# A minibinder for bacterial sarcosine oxidase subunit gamma

The target is bacterial sarcosine oxidase subunit gamma.

Target sequence: MTVDLREIALPRQVDLRVDPIAPAATRIGELLGTPLPVVPNTGSEAVLWLGPDEWLVFGASEDQLRTALGDTPGSVVDVSANRVVYELSGPDARDVLEQGCAIDLHPRAFGPGRCAQTMLARANVILHQVDAAPTYRLLVRPSFAGYLTSWLRDAMSAAG

Starting binder: SREELDEYIEEYVKKKFAKYLEEGYEFEIEFDYEDGYEGSVYVLVYFYDKDGNQFSWTDYIYR

Folding the sequences together gives this model.
């Protein structure tokens, strides 16, 4: 079994809500260096799609986003404390997740640049595949972090 | 009541994702009434169409 689990820190997490066809959405994409994703369940290291008008942003601060939003209806909320981030990586990482993930992780359905809000065992997570190694990031509420890491370590052990 | 909340959540999802439903997506809702707040429900919604396209979405929904 070749898989590693570690906690990582992201510089910030900001919840953004805006109409994706508003000019402000384009300005925000320019600020981030990448368009806001509009295909469901896609993302990058700068931003994840969370819904038709909602994103989780890592690549800009609350102040930068609020400035770019301007007078456009929407919201910008710093949620950096809302989720702890774990990275699960290695050739066997997908096999570990498949023991309890609610969605199909087959590479045809879920590959680099995909993200999903789903269940892993009993924990609600944001799951993001960063690369084809594979590397997965799991964002989870702090109250579930102990449960999730315990479950993951058991699954890493049992997958052998 | 739970039934009223379930109906509210279903209507909320139908409205929010109407574009996708018109494109042929269907959905299944997983209600998590063991949510983290008073007065909210954590929902996990799976969307799928007949061509095998899928996505999911979650939110805390308040009445």
């Amino acid at each position: 079994m070749t898989v590693d689990l570690r906690e990582i820190a992201l510089p910030r997490q900001v919840d953004l809500r805006v109409d994706p066809i508003a000019p402000a959405a384009t300005r925000i994409g320019e600020l981030l260096g990448t368009p806001l994703p509009v295909v469901p369940n896609t993302g990058s290291e700068a931003v994840l799609w969370l819904g038709p008008d909602e994103w989780l942003v890592f690549g800009a601060s609350e102040d930068q986003l609020r400035t770019a939003l301007g007078d456009t209806p929407g919201s910008v909320v710093d949620v950096s404390a809302n989720r702890v981030v774990y990275e699960l990586s290695g050739p066997d990482a997908r096999d570990v997740l498949e023991q309890g993930c609610a969605i199909d992780l087959h590479p045809r359905a879920f590959g680099p640049g995909r993200c999903a809000q789903t269940m892993l065992a009993r924990a609600n997570v944001i799951l993001h595949q960063v690369d084809a190694a594979p590397t997965y990031r799991l964002l989870v509420r702090p109250s579930f972090a102990g449960y999730l890491t315990s479950w993951l370590r058991d699954a890493m052990s049992a997958a052998g | 009541s739970r039934e009223e909340l379930d109906e509210y959540i279903e209507e909320y999802v139908k409205k929010k994702f109407a574009k996708y439903l018109e494109e042929g997506y269907e959905f299944e809702i997983e209600f998590d009434y063991e949510d983290g707040y008073e007065g909210s429900v954590y929902v996990l919604v799976y969307f799928y169409d007949k061509d095998g396209n899928q996505f999911s979405w979650t939110d805390y929904i308040y009445r």

All structures and changes in binding described here are computed, and none has been confirmed by measurement.

## The binder's third strand and its neighbors

The first design makes the edits F17M, S56Y and W57S. In the starting binder, Phe17 rests against target Pro52, Ser56 hydrogen-bonds through its backbone to target Asn41, and Trp57 bonds to the backbone of target Leu50. Predicted affinity is lower than at the start. No reliable pose emerges, so the cause is unclear, though serine cannot match tryptophan's reach.

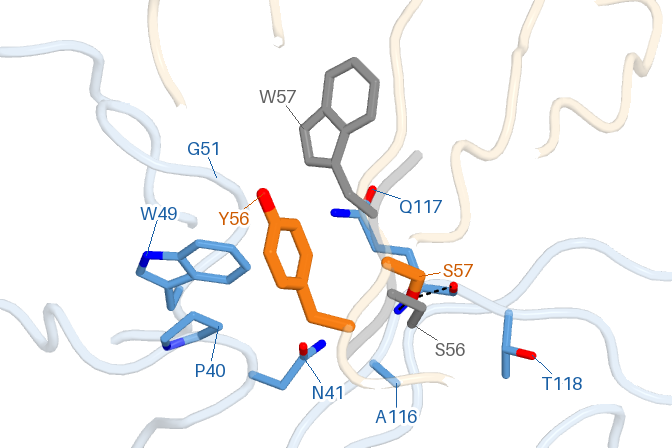
S56Y and W57S near target Asn41, Trp49 and Gln117, with old side chains gray, new ones orange and target residues blue. In every panel, a dashed line is a polar contact in that particular model; the text counts only contacts that most of the models share.

L44F, F55I and D59S come next. Binder Leu44 grazes target Gln117 and Thr118, Phe55 lies against target Pro40, Asn41 and Trp49, and Asp59 has no steady partner. One would expect weaker binding than with the current lead, still the starting binder. The pose is uncertain, but isoleucine may cover this patch less well than a flat ring.

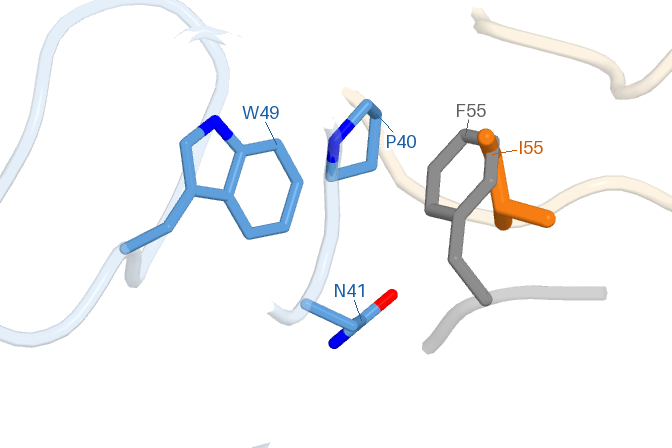
F55I beside target Pro40, Asn41 and Trp49.

F55I returns with K16R and L44M. Binder Lys16, on the helix, touches target Pro52 and forms a salt bridge with target Asp53, close to the like charge of target Arg17. The prediction is a probable loss in affinity. Without a dependable pose, the recurring F55I is only a suspect.

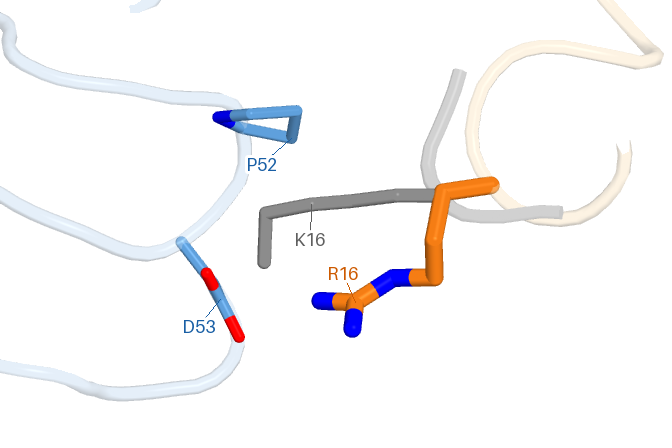
K16R, overlaid on the earlier pose, near target Pro52 and Asp53.

Y37E, F55S and W57S replace a binder loop tyrosine that brushes target Arg141, along with the two rings engaging target Trp49 and Leu50. Modelled affinity falls below the current lead's. The variant cannot be placed reliably; losing so much aromatic surface is a plausible cause.

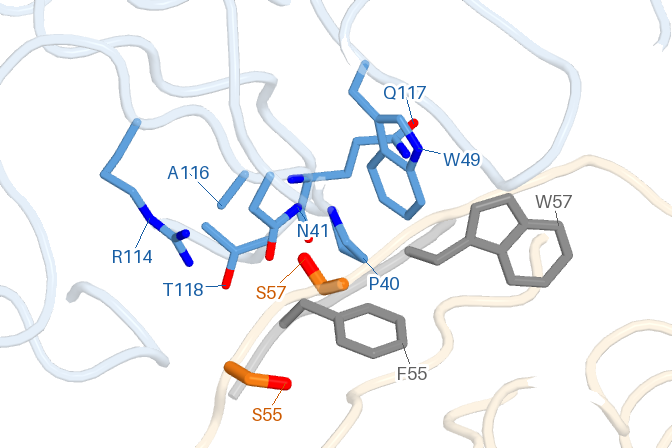
F55S and W57S, overlaid on the earlier pose, near target Pro40, Asn41 and Trp49.

F17T and W57L alter the binder's contacts with target Pro52 and the Leu50 backbone. This variant is expected to bind more weakly. Its pose is unresolved, but leucine cannot donate tryptophan's side-chain hydrogen bond, and threonine offers proline little surface.

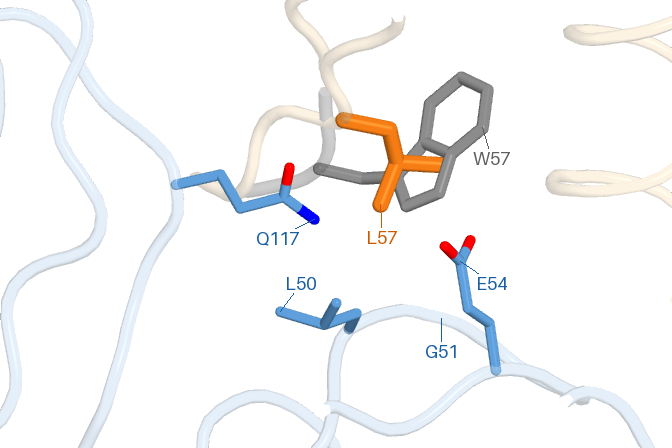
W57L near target Leu50, Gly51 and Gln117.

## The target surface around Gln117

D32N, Y42W and S56N change binder Asp32, which has no steady contact, Tyr42, which touches target Asn124, and Ser56, bonded to target Asn41. The prediction suggests no real difference, and the starting binder stays. Trp42 reaches target Met119 and hydrogen-bonds to Asn124, while Asn56 keeps the backbone bond. Binder Trp57 gains target Trp49 as Phe55 loses target Asn41, so the changes may cancel.

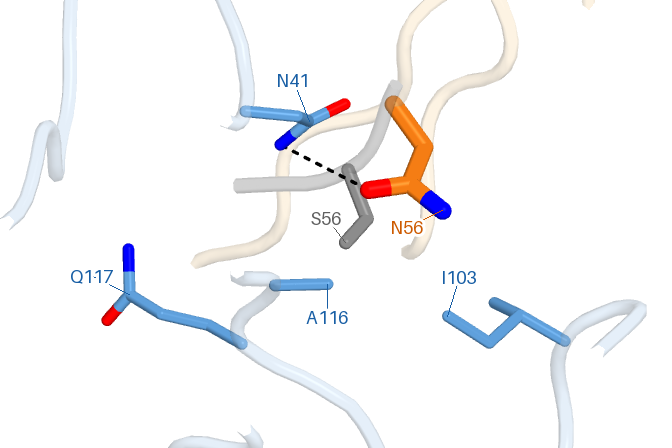
S56N near target Asn41, Ala116 and Gln117.

F17Y, Y42N and L44M change the binder residues facing target Pro52, Asn124 and the Gln117–Thr118 pair, respectively. Computed affinity is lower than the current lead's. There is no trustworthy pose to explain why.

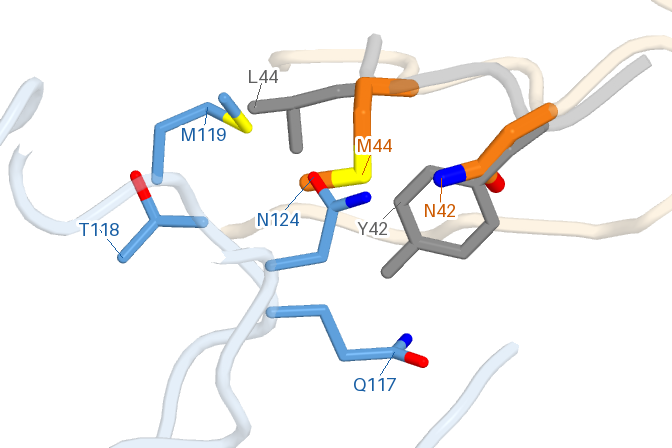
L44M and Y42N, overlaid on the earlier pose, near target Gln117, Met119 and Asn124.

D35V, Y37E and S56N alter the binder's unengaged Asp35, its Tyr37 beside target Arg141, and its Ser56 at target Asn41. One would expect tighter binding, and this design becomes the current lead. Asn56 keeps its backbone bond and adds hydrogen bonds to target Asn41 and the Gln117 backbone, while neither loop residue makes steady contact. Binder Tyr20 and Trp57 engage target Trp49, although binder Tyr42, Phe55 and Thr58 lose some packing. The amide may help by bridging two target segments, but S56N brought no gain in its earlier combination, so the credit cannot be assigned.

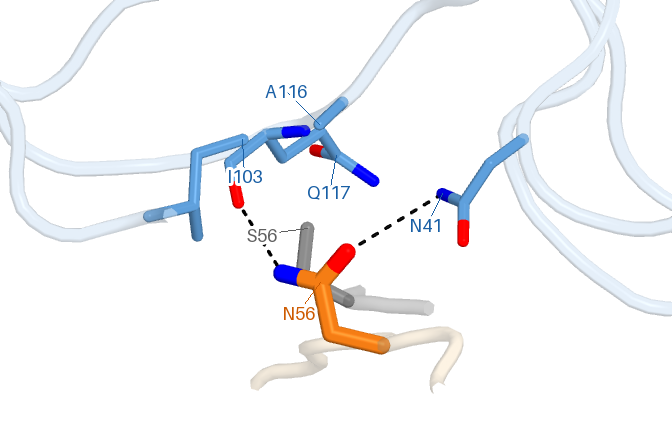
S56N with target Asn41, Ile103 and Gln117.

On this background come K16L, Y42W and T58G. Binder Lys16 pairs with target Asp53, Tyr42 now lacks a steady partner, and Thr58 grazes target Gln117. Predicted affinity is probably unchanged, and the edits are not kept. Trp42 spreads over target Gln117, Thr118, Met119 and Asn124, and the Gly58 backbone bonds to target Gln117. Leu16 touches target Pro52 but gives up the salt bridge, which might offset those additions.

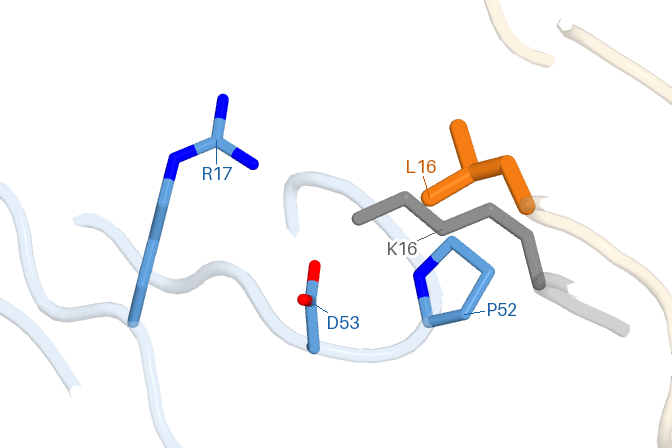
K16L near target Arg17, Pro52 and Asp53.

Y46F and T58G change binder Tyr46, which has no steady contact, and the threonine beside target Gln117. Predicted affinity is far higher, making this the current lead. The pose shifts: Phe46 meets target Ile103, and Gly58 bonds backbone to backbone with target Gln117. Binder Tyr42 engages target Thr118, Met119 and Asn124, while binder Tyr20 and Asn56 give up hydrogen bonds. Removing the hydroxyl plausibly suits the nonpolar isoleucine, and glycine may let the main chains approach. Since T58G gave no gain with other partners, either Y46F or the pairing may be responsible.

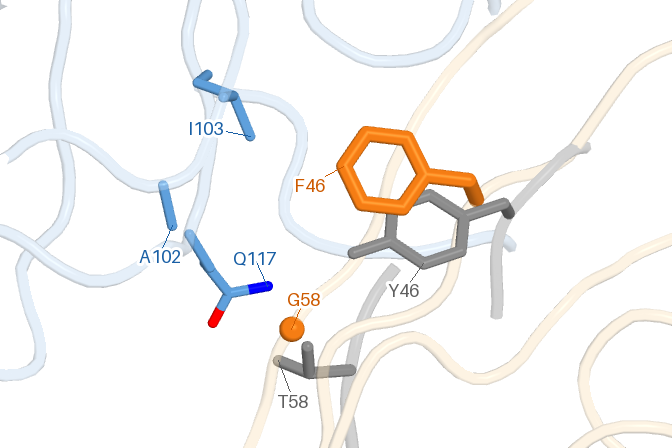
T58G and Y46F beside target Ala102, Ile103 and Gln117.

Y42W, D59N and I61V follow. Binder Tyr42 bonds to the target's Thr118 backbone and touches its Met119 and Asn124, Asp59 sits near the like-charged target Glu54, and Ile61 is unengaged. The variant is expected to bind more tightly and becomes the current lead. Trp42 trades the hydrogen bond for broader contact across target Gln117, Thr118, Met119 and Asn124, Asn59 brushes target Gln117, and Val61 stays free. Relief of charge repulsion may contribute alongside the larger ring, which brought no gain in earlier combinations.

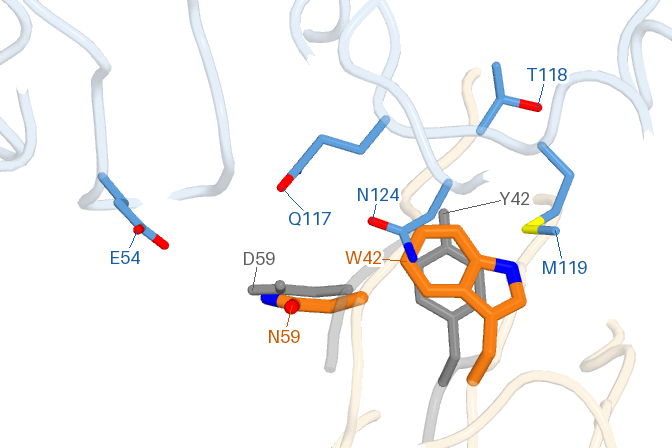
Y42W and D59N near target Glu54, Gln117, Met119 and Asn124.

## The binder's helix and the interface rim

D32N, N53K and Q54K alter binder Asp32 and Asn53, both without steady partners, and Gln54, which grazes target Arg114. The prediction is a probable loss in affinity. Asn32 just reaches target Met119, while binder Phe55 and Tyr60 lose their packing against target Trp49 and Asn124, respectively. A positive charge beside target Arg114 may be unfavorable.

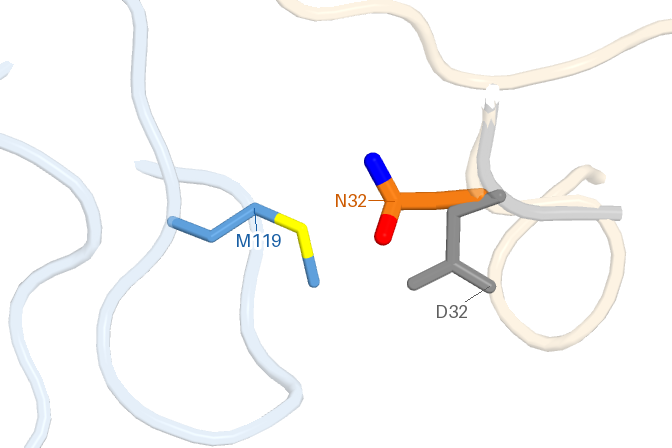
D32N near target Met119.

K16L and Q54K replace the binder lysine against target Pro52 and the glutamine beside target Arg114. Modelled affinity is lower than the current lead's. Leu16 retains the proline contact, and the Lys54 backbone bonds to target Arg114. Despite gains elsewhere, binder Phe55 again leaves target Trp49, and Tyr60 loses its hydrogen bond to target Asn124. The shared Q54K is the likelier cause.

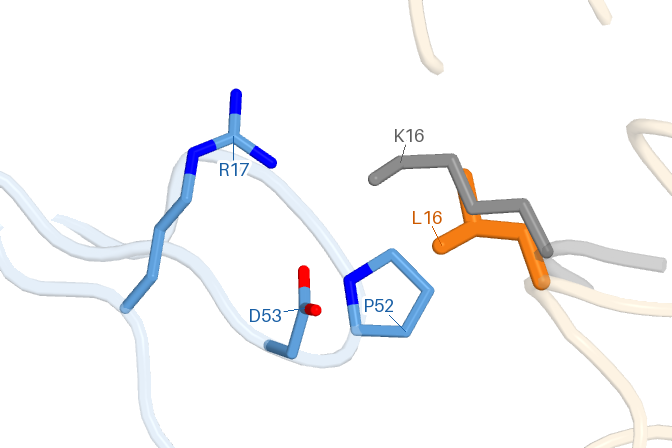
K16L beside target Arg17, Pro52 and Asp53.

K16L, at target Pro52, is next paired with N53K, at a binder position without steady contact. One would expect binding as tight as the current lead's, and that design stays. Leu16 holds the proline and Lys53 remains free. Binder Phe31 gains target Met119 while Tyr60 loses packing against target Asn124. Both edits appear tolerated, pointing again to Q54K in the preceding losses.

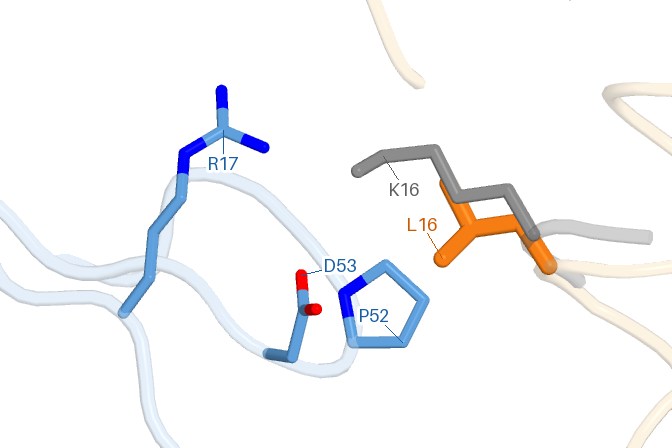
K16L facing target Pro52, with Arg17 and Asp53.

K16L and D32N change the same lysine at target Pro52 and the binder's unengaged Asp32. The prediction shows probably no real difference, so neither is kept. Leu16 touches target Pro52, and Asn32 skims target Met119. Leucine probably substitutes for the nonpolar stem of lysine.

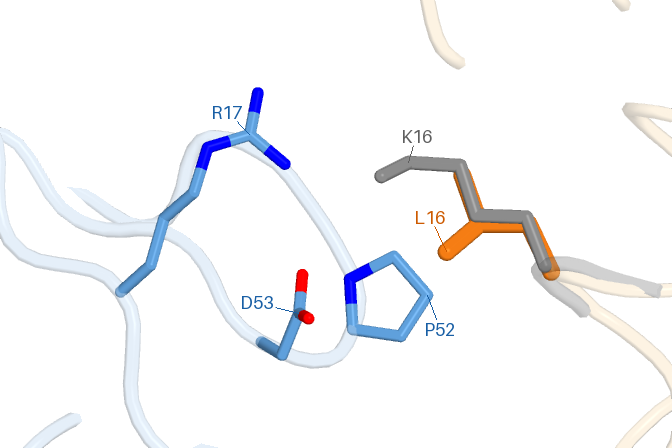
K16L with target Arg17, Pro52 and Asp53.

K16Q, Y20F and E37R alter binder Lys16 at target Pro52, Tyr20 against target Pro40 and Pro52, and Glu37, now salt-bridged to target Arg141. Predicted affinity is similar, and the current lead stays. Gln16 makes only light contact, Phe20 keeps target Pro40, and Arg37 has no steady partner. New hydrogen bonds from binder Asn59 to target Glu54 and from binder Tyr60 to target Arg141 may compensate for the lost bridge.

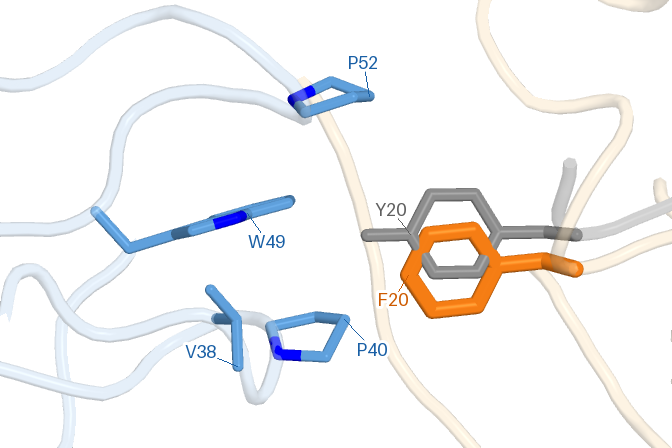
Y20F near target Val38, Pro40, Trp49 and Pro52.

## The whole interface

The best design carries D35V, Y37E, Y42W, Y46F, S56N, T58G, D59N and I61V, and is predicted to bind far better than the starting binder.

Its sequence: SREELDEYIEEYVKKKFAKYLEEGYEFEIEFDYEVGEEGSVWVLVFFYDKDGNQFNWGNYVYR

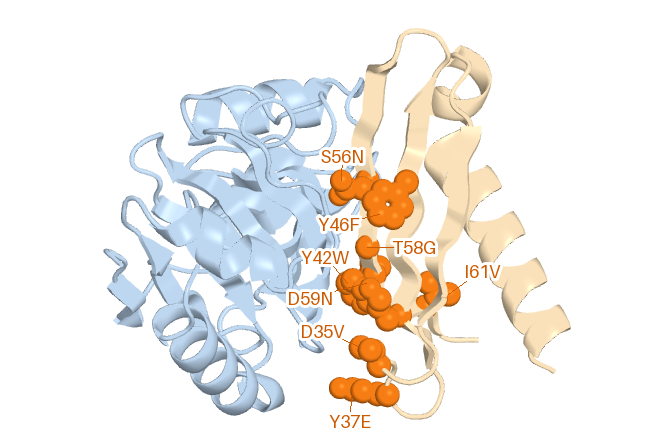
The final complex, with the target pale blue, the binder pale orange and side chains that differ from the start as orange spheres.

The predictions favor an interface carried by the binder's second and third strands. On the second, a broad ring at position 42 covers target Gln117 through Met119 and Asn124, while nonpolar Leu44 and Phe46 meet target Ile103. On the third, aromatic Phe55 and Trp57 engage target Trp49, Asn56 bonds to target Asn41, and small Gly58 pairs with the backbone of target Gln117. A neutral residue at 59 appears to suit nearby target Glu54, and Tyr60 contacts target Asn124 and Arg141. On the helix, the rings of Phe17 and Tyr20 cover the target's Pro40 and Pro52 patch.

Binder positions 16, 32, 37 and 53 seem more permissive. The predictions disfavor lysine at 54, near target Arg114, and designs that replace Phe17, Phe55 or Trp57. Because every edit was tested alongside others, these preferences remain inferences.